The target was a tetratricopeptide repeat protein from Rhodobacterales.

Target sequence: MHDRLIAALDALEQGDWTAAHDIAQDDPSPEGAWMHAHLHRIEGDEGNAAYWYSRAGREKFPGTVEEEAAALRETASRAPSGPGG

Starting nanobody, numbered sequentially along the chain: QVQLQESGGGLVQPGGSLRLSCAASGRDYSIILASWFRQAPGKEREFVATASRNGDYTFYADSVQGRFTVSRDNAKNTVYLQMNSLKPEDTAVYYCAIDVRDPGGRYETYWGQGTQVTVSS

This is the structural model for those sequences.
């Protein structure tokens, strides 16, 4: 269970980007980095988004911002594949 | 600093419509999300709707989905909430809030003072 990812997504869905960002930046996992990239994509900071996608071991998400949010929510609902970070 | 001014509230009959506006003024900050909240007497403030700068991320509370639409006019630094099919349960003070990034890279949230919406027969 990705508790921090869930909390960040919940904060974002409550309109609190700043809280979501605070949560994501404190999460060292690849999923935390992906959430962090997503948040910078939403704000339009392409440089920071690219940095955090790289930290997540990912390319920029190929779909829309809303499709990415759904993918993050799906990931948050799955059991981690190994020890969480 | 950023100042927010809500307008467009008032008294309306059930089934009616209102359009709220939230005008942001002050130095140019990068607006990240613009959101609407509401608070009914004796209740906690609750989230209503949010939109990103480009409108490519939006999210609505279940209670307003399909009835309310949030939109932005970035040239005017204004956020709108179109409220259709209003119900007595929508009666509340509506607050605008924005998350911004300043030129120094700091993130802040600013709130308006609120506008009253009353849905009553």
């Amino acid at each position: 269970m990705h508790d921090r990812l869930i909390a960040a997504l919940d904060a974002l869905e409550q309109g609190d980007w700043t809280a979501a960002h605070d949560i994501a930046q404190d999460d060292p996992s690849p999923e935390g980095a992906w959430m962090h990239a997503h948040l910078h994509r939403i704000e339009g900071d392409e440089g920071n988004a690219a940095y955090w996608y790289s930290r997540a071991g990912r390319e920029k998400f190929p779909g829309t911002v809303e499709e990415e949010a759904a993918a993050l929510r799906e990931t948050a609902s799955r059991a981690p594949s190994g020890p969480g970070g | 600093q950023v100042q927010l001014q809500e307008s467009g509230g008032g008294l309306v009959q059930p089934g009616g419509s209102l359009r709220l506006s939230c005008a942001a003024s002050g130095r140019d900050y990068s607006i990240i999300l613009a959101s609407w909240f509401r608070q009914a007497p004796g209740k906690e403030r609750e989230f209503v709707a949010t939109a990103s700068r480009n409108g490519d991320y939006t999210f609505y509370a279940d209670s307003v989905q399909g009835r309310f639409t949030v939109s932005r006019d970035n040239a005017k630094n204004t956020v709108y909430l179109q409220m259709n099919s209003l119900k007595p349960e929508d009666t509340a003070v509506y607050y605008c809030a924005i998350d911004v990034r300043d030129p120094g890279g700091r993130y802040e949230t600013y709130w308006g003072q609120g506008t009253q919406v009353t849905v009553s027969s």

All structures were modeled, and every effect on binding is a prediction rather than a measurement.

## Round 1

The starting nanobody, the first baseline, received D56E and Y107F. D56 in CDR2 had rested against target V65, while Y107 in CDR3 had packed against target W17 and H21 and hydrogen-bonded to E43. The predicted effect on binding was strongly negative. No reliable complex emerged, so the lengthened acid and the missing hydroxyl could not be assessed separately.

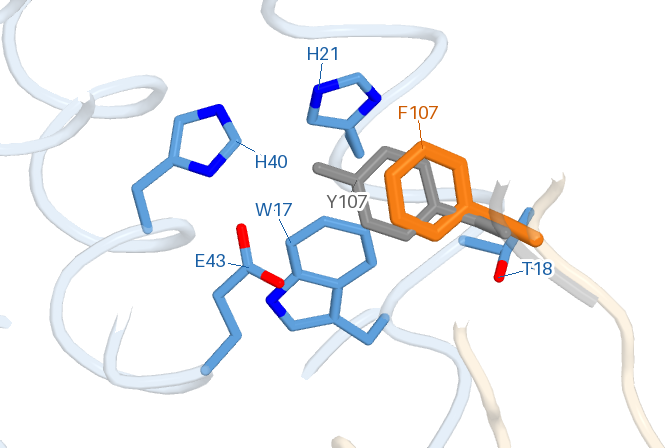
Y107F beside target W17, H21 and E43, with the old side chain gray, the new one orange and target residues blue. Only one of the repeated predictions is pictured each time, with dashes for its possible hydrogen bonds; some don't hold up in repeat predictions, and the text doesn't count them.

## Round 2

F59L and D99R were combined. F59 in CDR2 had contacted target E13. D99 in CDR3 had hydrogen-bonded to the backbone of target W17 and T18, close to the like-charged D16. Adopting both was predicted to cause a large loss of binding, and placement became uncertain. Arginine might complement D16 in charge, but may have been too long for this site.

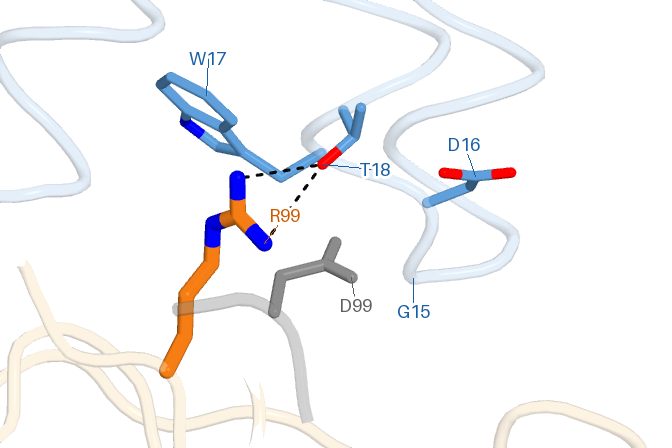
D99R with target G15, D16, W17 and T18.

## Round 3

D56P and T58S altered CDR2, where D56 had touched target V65 and T58 had hydrogen-bonded to target E66. Binding was expected to fall far below the baseline, with no dependable binding mode. Serine retained a hydroxyl, whereas proline restricts the backbone and may have distorted the loop.

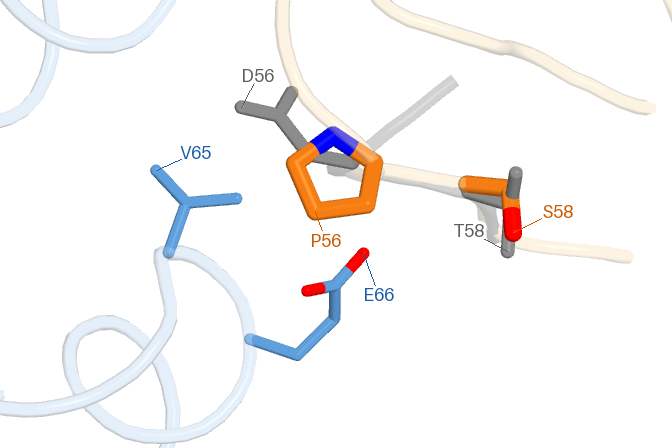
D56P and T58S with target V65 and E66.

## Round 4

L33I was paired with D56A. L33 in CDR1 had lain against target G15 and W17, and D56 against target V65. The variant was predicted to be strongly affinity-lowering. Its orientation was unresolved, leaving no contacts to explain the loss.

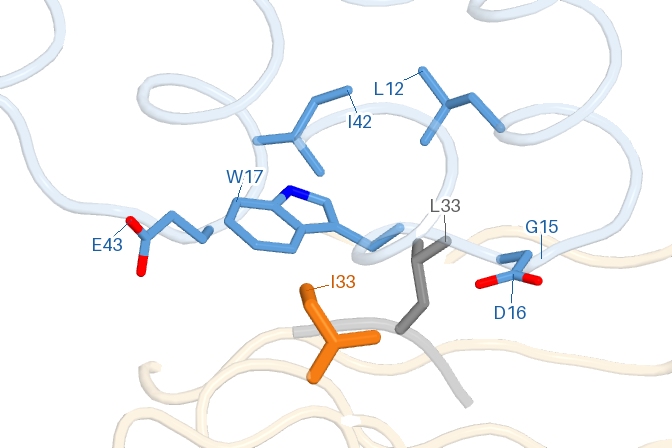
L33I with target L12, G15, W17 and I42.

## Round 5

I32V, F59H and Y107I changed all three CDRs. I32 had contacted target W17 and E43, F59 target E13, and Y107 target W17, H21 and E43. The prediction was much weaker binding, without a credible docking arrangement. All three side chains became smaller, which may have thinned the packing.

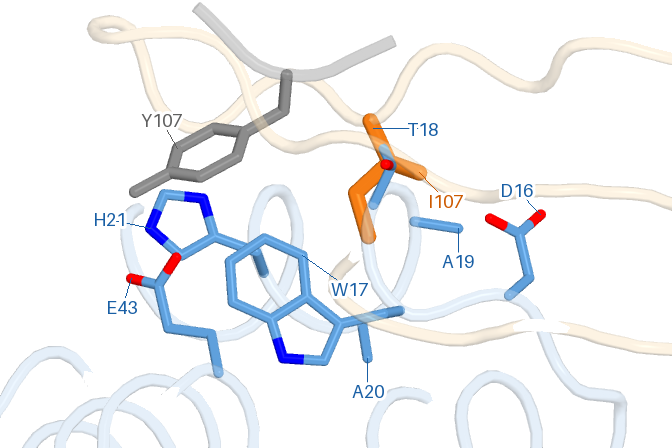
Y107I laid onto the earlier design's pose, with target W17, T18, H21 and E43.

## Round 6

Y107S and E108N were introduced into CDR3. Y107 had contacted target W17, H21 and E43, while E108 only grazed target T18. The predicted effect was roughly neutral. S107 touched W17 and T18, and N108 remained peripheral, suggesting that the tyrosine ring and its hydrogen bond were dispensable here. The starting design remained the baseline.

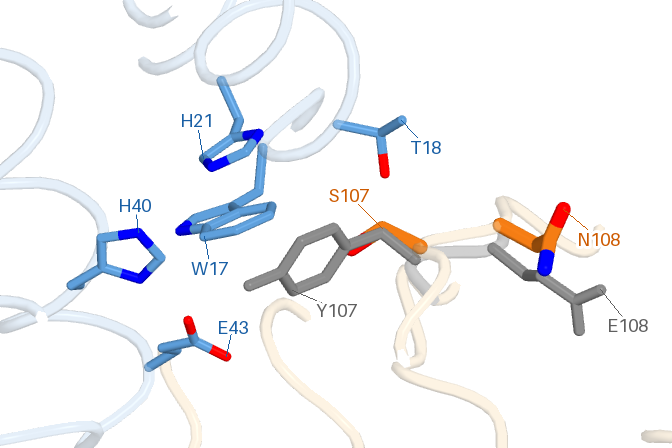
Y107S and E108N with target W17, T18, H21 and E43.

## Round 7

D56L, Y57I and T58D replaced consecutive CDR2 residues. D56 had touched target V65, Y57 had packed against target L12, I42 and V65, and T58 had hydrogen-bonded to target E66. Together they were predicted to impair binding severely, and no trustworthy complex formed. Removing the ring from a hydrophobic patch and placing an acid near E66 were both plausible causes.

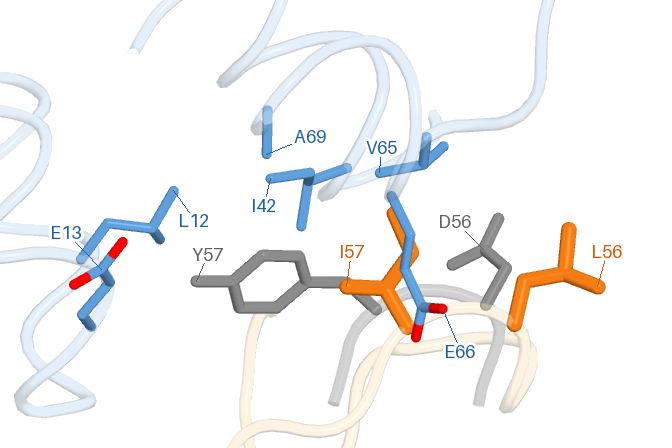
Y57I and D56L laid onto the earlier design's pose, with target L12, I42, V65 and E66.

## Round 8

D56N, D99L and R101K were combined. D56 had touched target V65, D99 had bonded to the target W17 and T18 backbone beside D16, and R101 in CDR3 had formed a salt bridge with target E43. Binding was expected to rise far above the baseline, and all three substitutions were carried forward.

N56 kept the V65 contact and added a hydrogen bond to the backbone of target R41, which an amide can donate and a carboxylate cannot. L99 packed against W17 without the backbone bonds, and K101 paired with target E43 and D45. Binder F37 reached target G15, while CDR1 lost contacts with G15 and W17. Removing two negative charges facing an acidic target probably helped, though no substitution was tested alone.

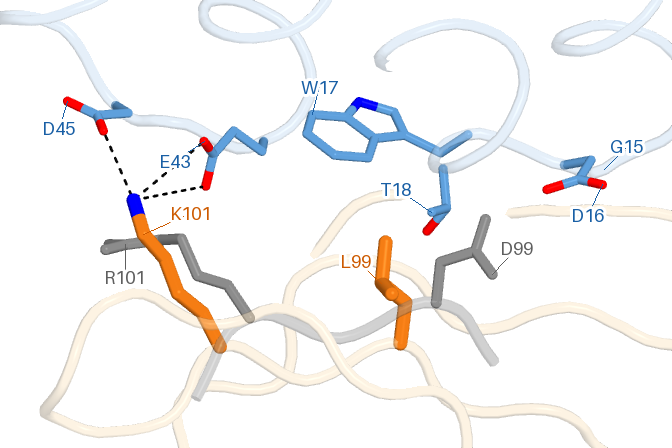
D99L and R101K with target D16, W17, E43 and D45.

## Round 9

I32Y and K101H were applied to the new baseline, in which I32 touched target E43 and K101 formed salt bridges with target E43 and D45. The variant was predicted to be strongly affinity-lowering and could not be placed reliably. Tyrosine may have crowded the interface, and the shorter, mostly neutral histidine may have fitted poorly.

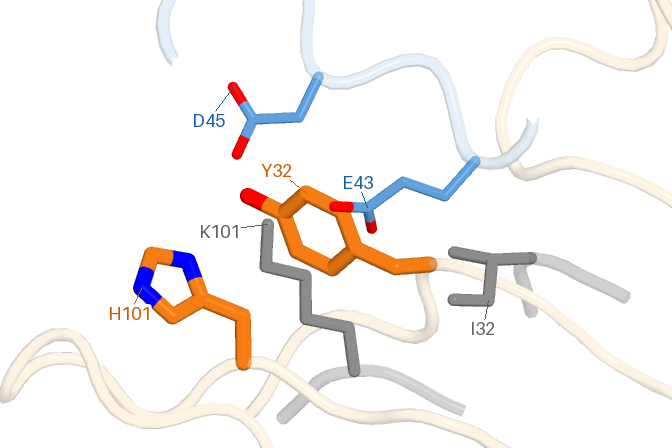
I32Y and K101H with target E43 and D45.

## Round 10

F59R was paired with L99N. F59 had rested against target E13, and L99 against target W17. The prediction was stronger binding, and this variant became the baseline.

R59 still touched E13, without a salt bridge. N99 hydrogen-bonded to the backbone of target G15, W17 and T18 and to the T18 side chain, and packed against D16 and W17. Binder I32 regained W17, while L33 and S35 regained G15, although the F37 contact with G15 and the Y107 contacts with E43 disappeared. Asparagine plausibly offered aspartate's backbone bonding without its repulsion from D16, but R59 may also have contributed.

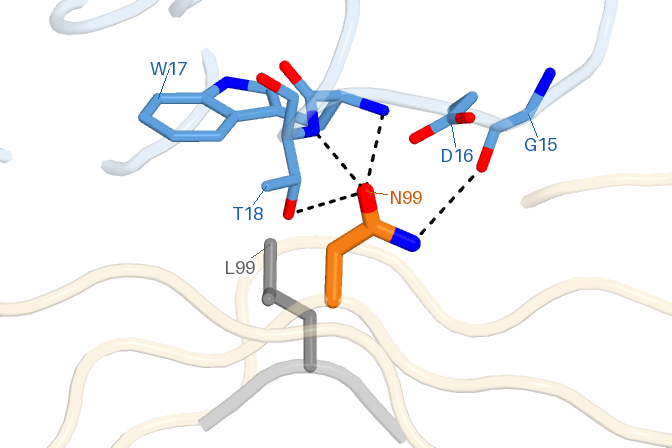
L99N with target G15, D16, W17 and T18.

## Round 11

L33P, S52A and R53L were introduced. L33 had packed against target G15 and W17. In CDR2, S52 had only brushed target I42, and R53 had no consistent partner. The predicted effect was strongly negative, with no well-defined complex. Proline may have disrupted CDR1 at a central contact, although the CDR2 changes could not be excluded.

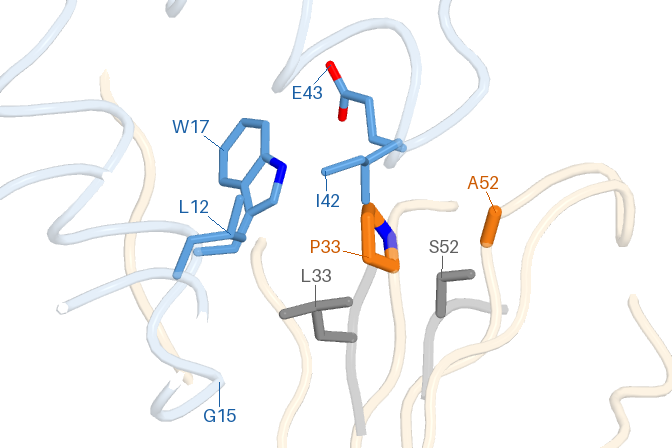
L33P and S52A with target G15, W17 and I42.

## Round 12

L33I was combined with R59H. L33 had contacted target G15 and W17, and R59 target E13. Adopting them was predicted to leave binding about unchanged, and the baseline was kept. Both new residues retained those contacts, although binder T109 lost a hydrogen bond to target T18. This tolerance of isoleucine pointed to D56A as the likelier problem in round 4, albeit in a different background.

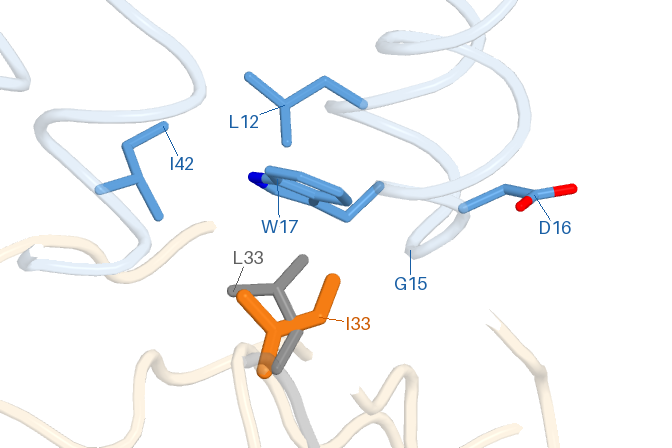
L33I with target L12, G15, W17 and I42.

## Round 13

Y107P and T109R altered CDR3. Y107 had packed against target W17 and H21, and T109 had hydrogen-bonded to target T18. Binding was expected to decrease sharply. P107 touched W17 and T18, and R109 formed a salt bridge with target D16. Binder N99 gained a bond to D16 but lost those to the W17 and T18 backbone, and binder N54 lost its bond to the target I42 backbone. The new charge pair apparently did not make up for this lost anchoring.

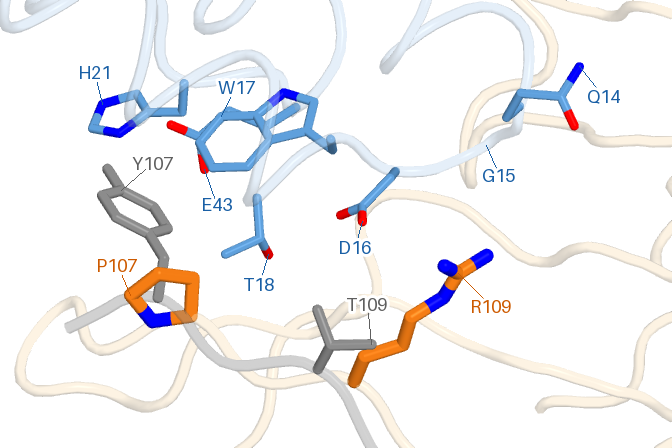
Y107P and T109R with target D16, W17, T18 and H21.

## Round 14

I32M and Y107R replaced residues that had both touched target W17, with I32 also contacting E43 and Y107 contacting H21. The variant was predicted to be affinity-lowering. R107 kept W17 and formed salt bridges with target E43 and D45, while M32 retained only E43. The binder shifted, moving L33 from target G15 toward I42 and E43 and breaking the S35 and N54 bonds to the target backbone. That displacement probably outweighed the added attraction.

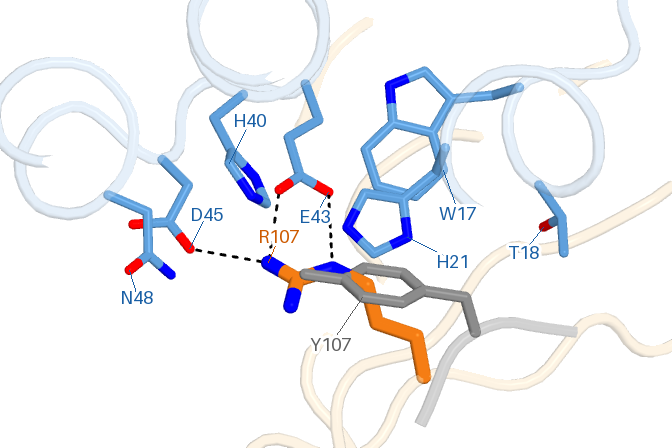
Y107R with target W17, H21, E43 and D45.

## Round 15

I32K and Y107L were tested next. I32 had lain against target W17 and E43, and Y107 against target W17 and H21. The prediction was markedly weaker binding. Both replacements preserved those contacts, with K32 adding a salt bridge to E43 and L107 reaching target T18. Binder N54 and T109 lost their hydrogen bonds to target I42 and T18, but the contacts did not fully explain so large a decline.

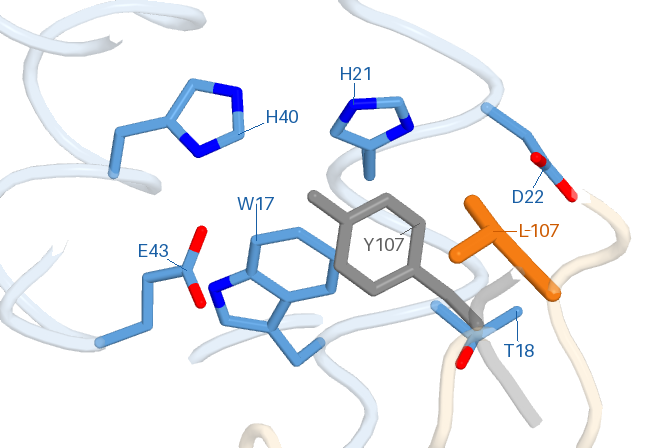
Y107L with target W17, T18 and H21.

## Round 16

I32L, S35G and R53K were combined. I32 had touched target W17 and E43, S35 in CDR1 had hydrogen-bonded to the target G15 backbone, and R53 had lacked a stable contact. The predicted effect was strongly negative. L32 kept its partners, but neither G35 nor K53 engaged the target. Binder L33 left G15 as F37 reached it, and N54 and N56 lost their bonds to the target I42 and R41 backbone. Removing the serine hydroxyl may have loosened the wider interface.

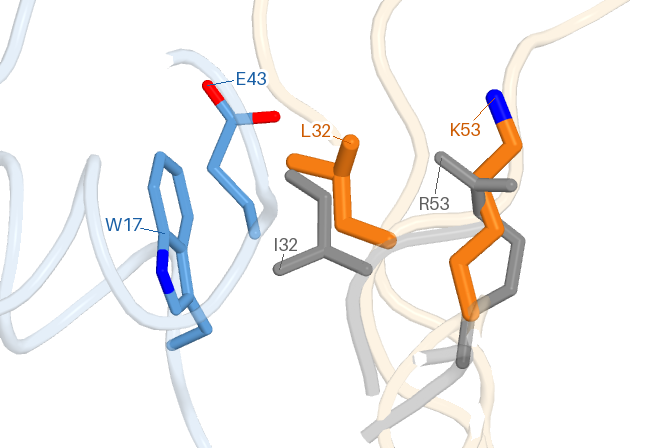
I32L and R53K with target W17 and E43.

## Round 17

Y107I was paired with T109Y. Y107 had contacted target W17 and H21, and T109 had hydrogen-bonded to target T18. Adopting both was predicted to cause a large loss of binding. I107 touched W17 and T18, and Y109 lay against target D16, which binder N99 no longer contacted. The bond from binder N54 to target I42 again disappeared. As in round 13, a bulky residue at 109 may have disturbed the fit around N99.

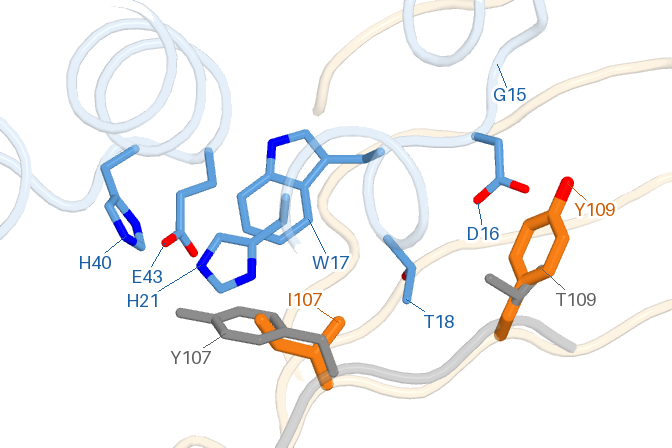
Y107I and T109Y with target D16, W17, T18 and H21.

## Round 18

Y57F was combined with K101R, which restored the original arginine. Y57 had packed against target L12, I42 and V65, and K101 had formed salt bridges with target E43 and D45. Binding was expected to increase over the baseline, and both substitutions were kept. F57 retained the same partners, R101 only grazed E43, and binder T50 gained contact with target G15. Phenylalanine may have suited the hydrophobic patch better, though its effect was not isolated. The salt bridges at 101 appeared unnecessary.

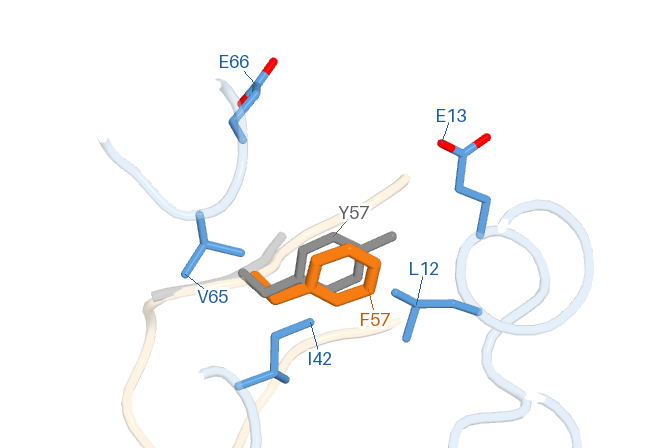
Y57F with target L12, I42 and V65.

## Final design and target preferences

The round 18 variant was the best overall, with a confidently modeled interface and much stronger predicted binding than the start. It differed from the start by D56N, Y57F, F59R and D99N.

Final sequence: QVQLQESGGGLVQPGGSLRLSCAASGRDYSIILASWFRQAPGKEREFVATASRNGNFTRYADSVQGRFTVSRDNAKNTVYLQMNSLKPEDTAVYYCAINVRDPGGRYETYWGQGTQVTVSS

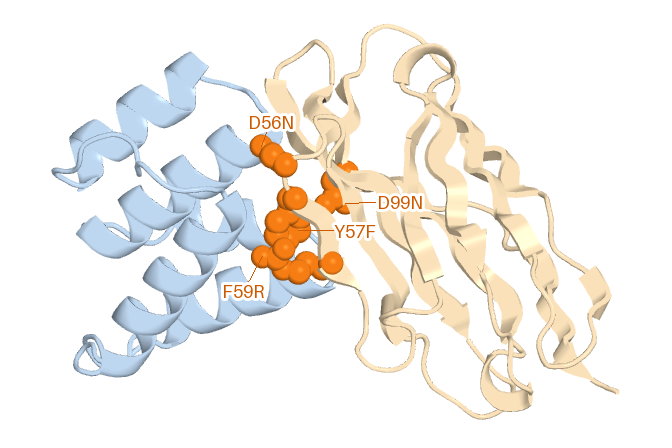
The final complex, with the target pale blue, the binder pale orange and side chains that differ from the start as orange spheres.

The predictions favored neutral hydrogen bonding to the target backbone, supported by hydrophobic packing. On one side, binder N99 bonded to target W17 and T18, and S35 to G15, with aliphatic residues at 32 and 33 and Y107 against W17, and F47 and T50 against G15. On the other, binder N54 and N56 bonded to target I42 and R41, while an aromatic ring at 57 covered L12, I42 and V65. Position 59 tolerated histidine as well as arginine, and 107 tolerated serine in the starting background.

The predictions argued against acids at binder positions 56 and 99, proline in the contacting loops, glycine at 35 and bulky residues at 109. Every replacement of I32 also occurred in a variant predicted to bind more weakly. Because substitutions were always made in groups, these assignments remained inferences. Despite the target's acidity, new salt bridges from positions 32, 107 or 109 did not improve predicted binding, and each came with the loss of backbone hydrogen bonds that the favored design preserved.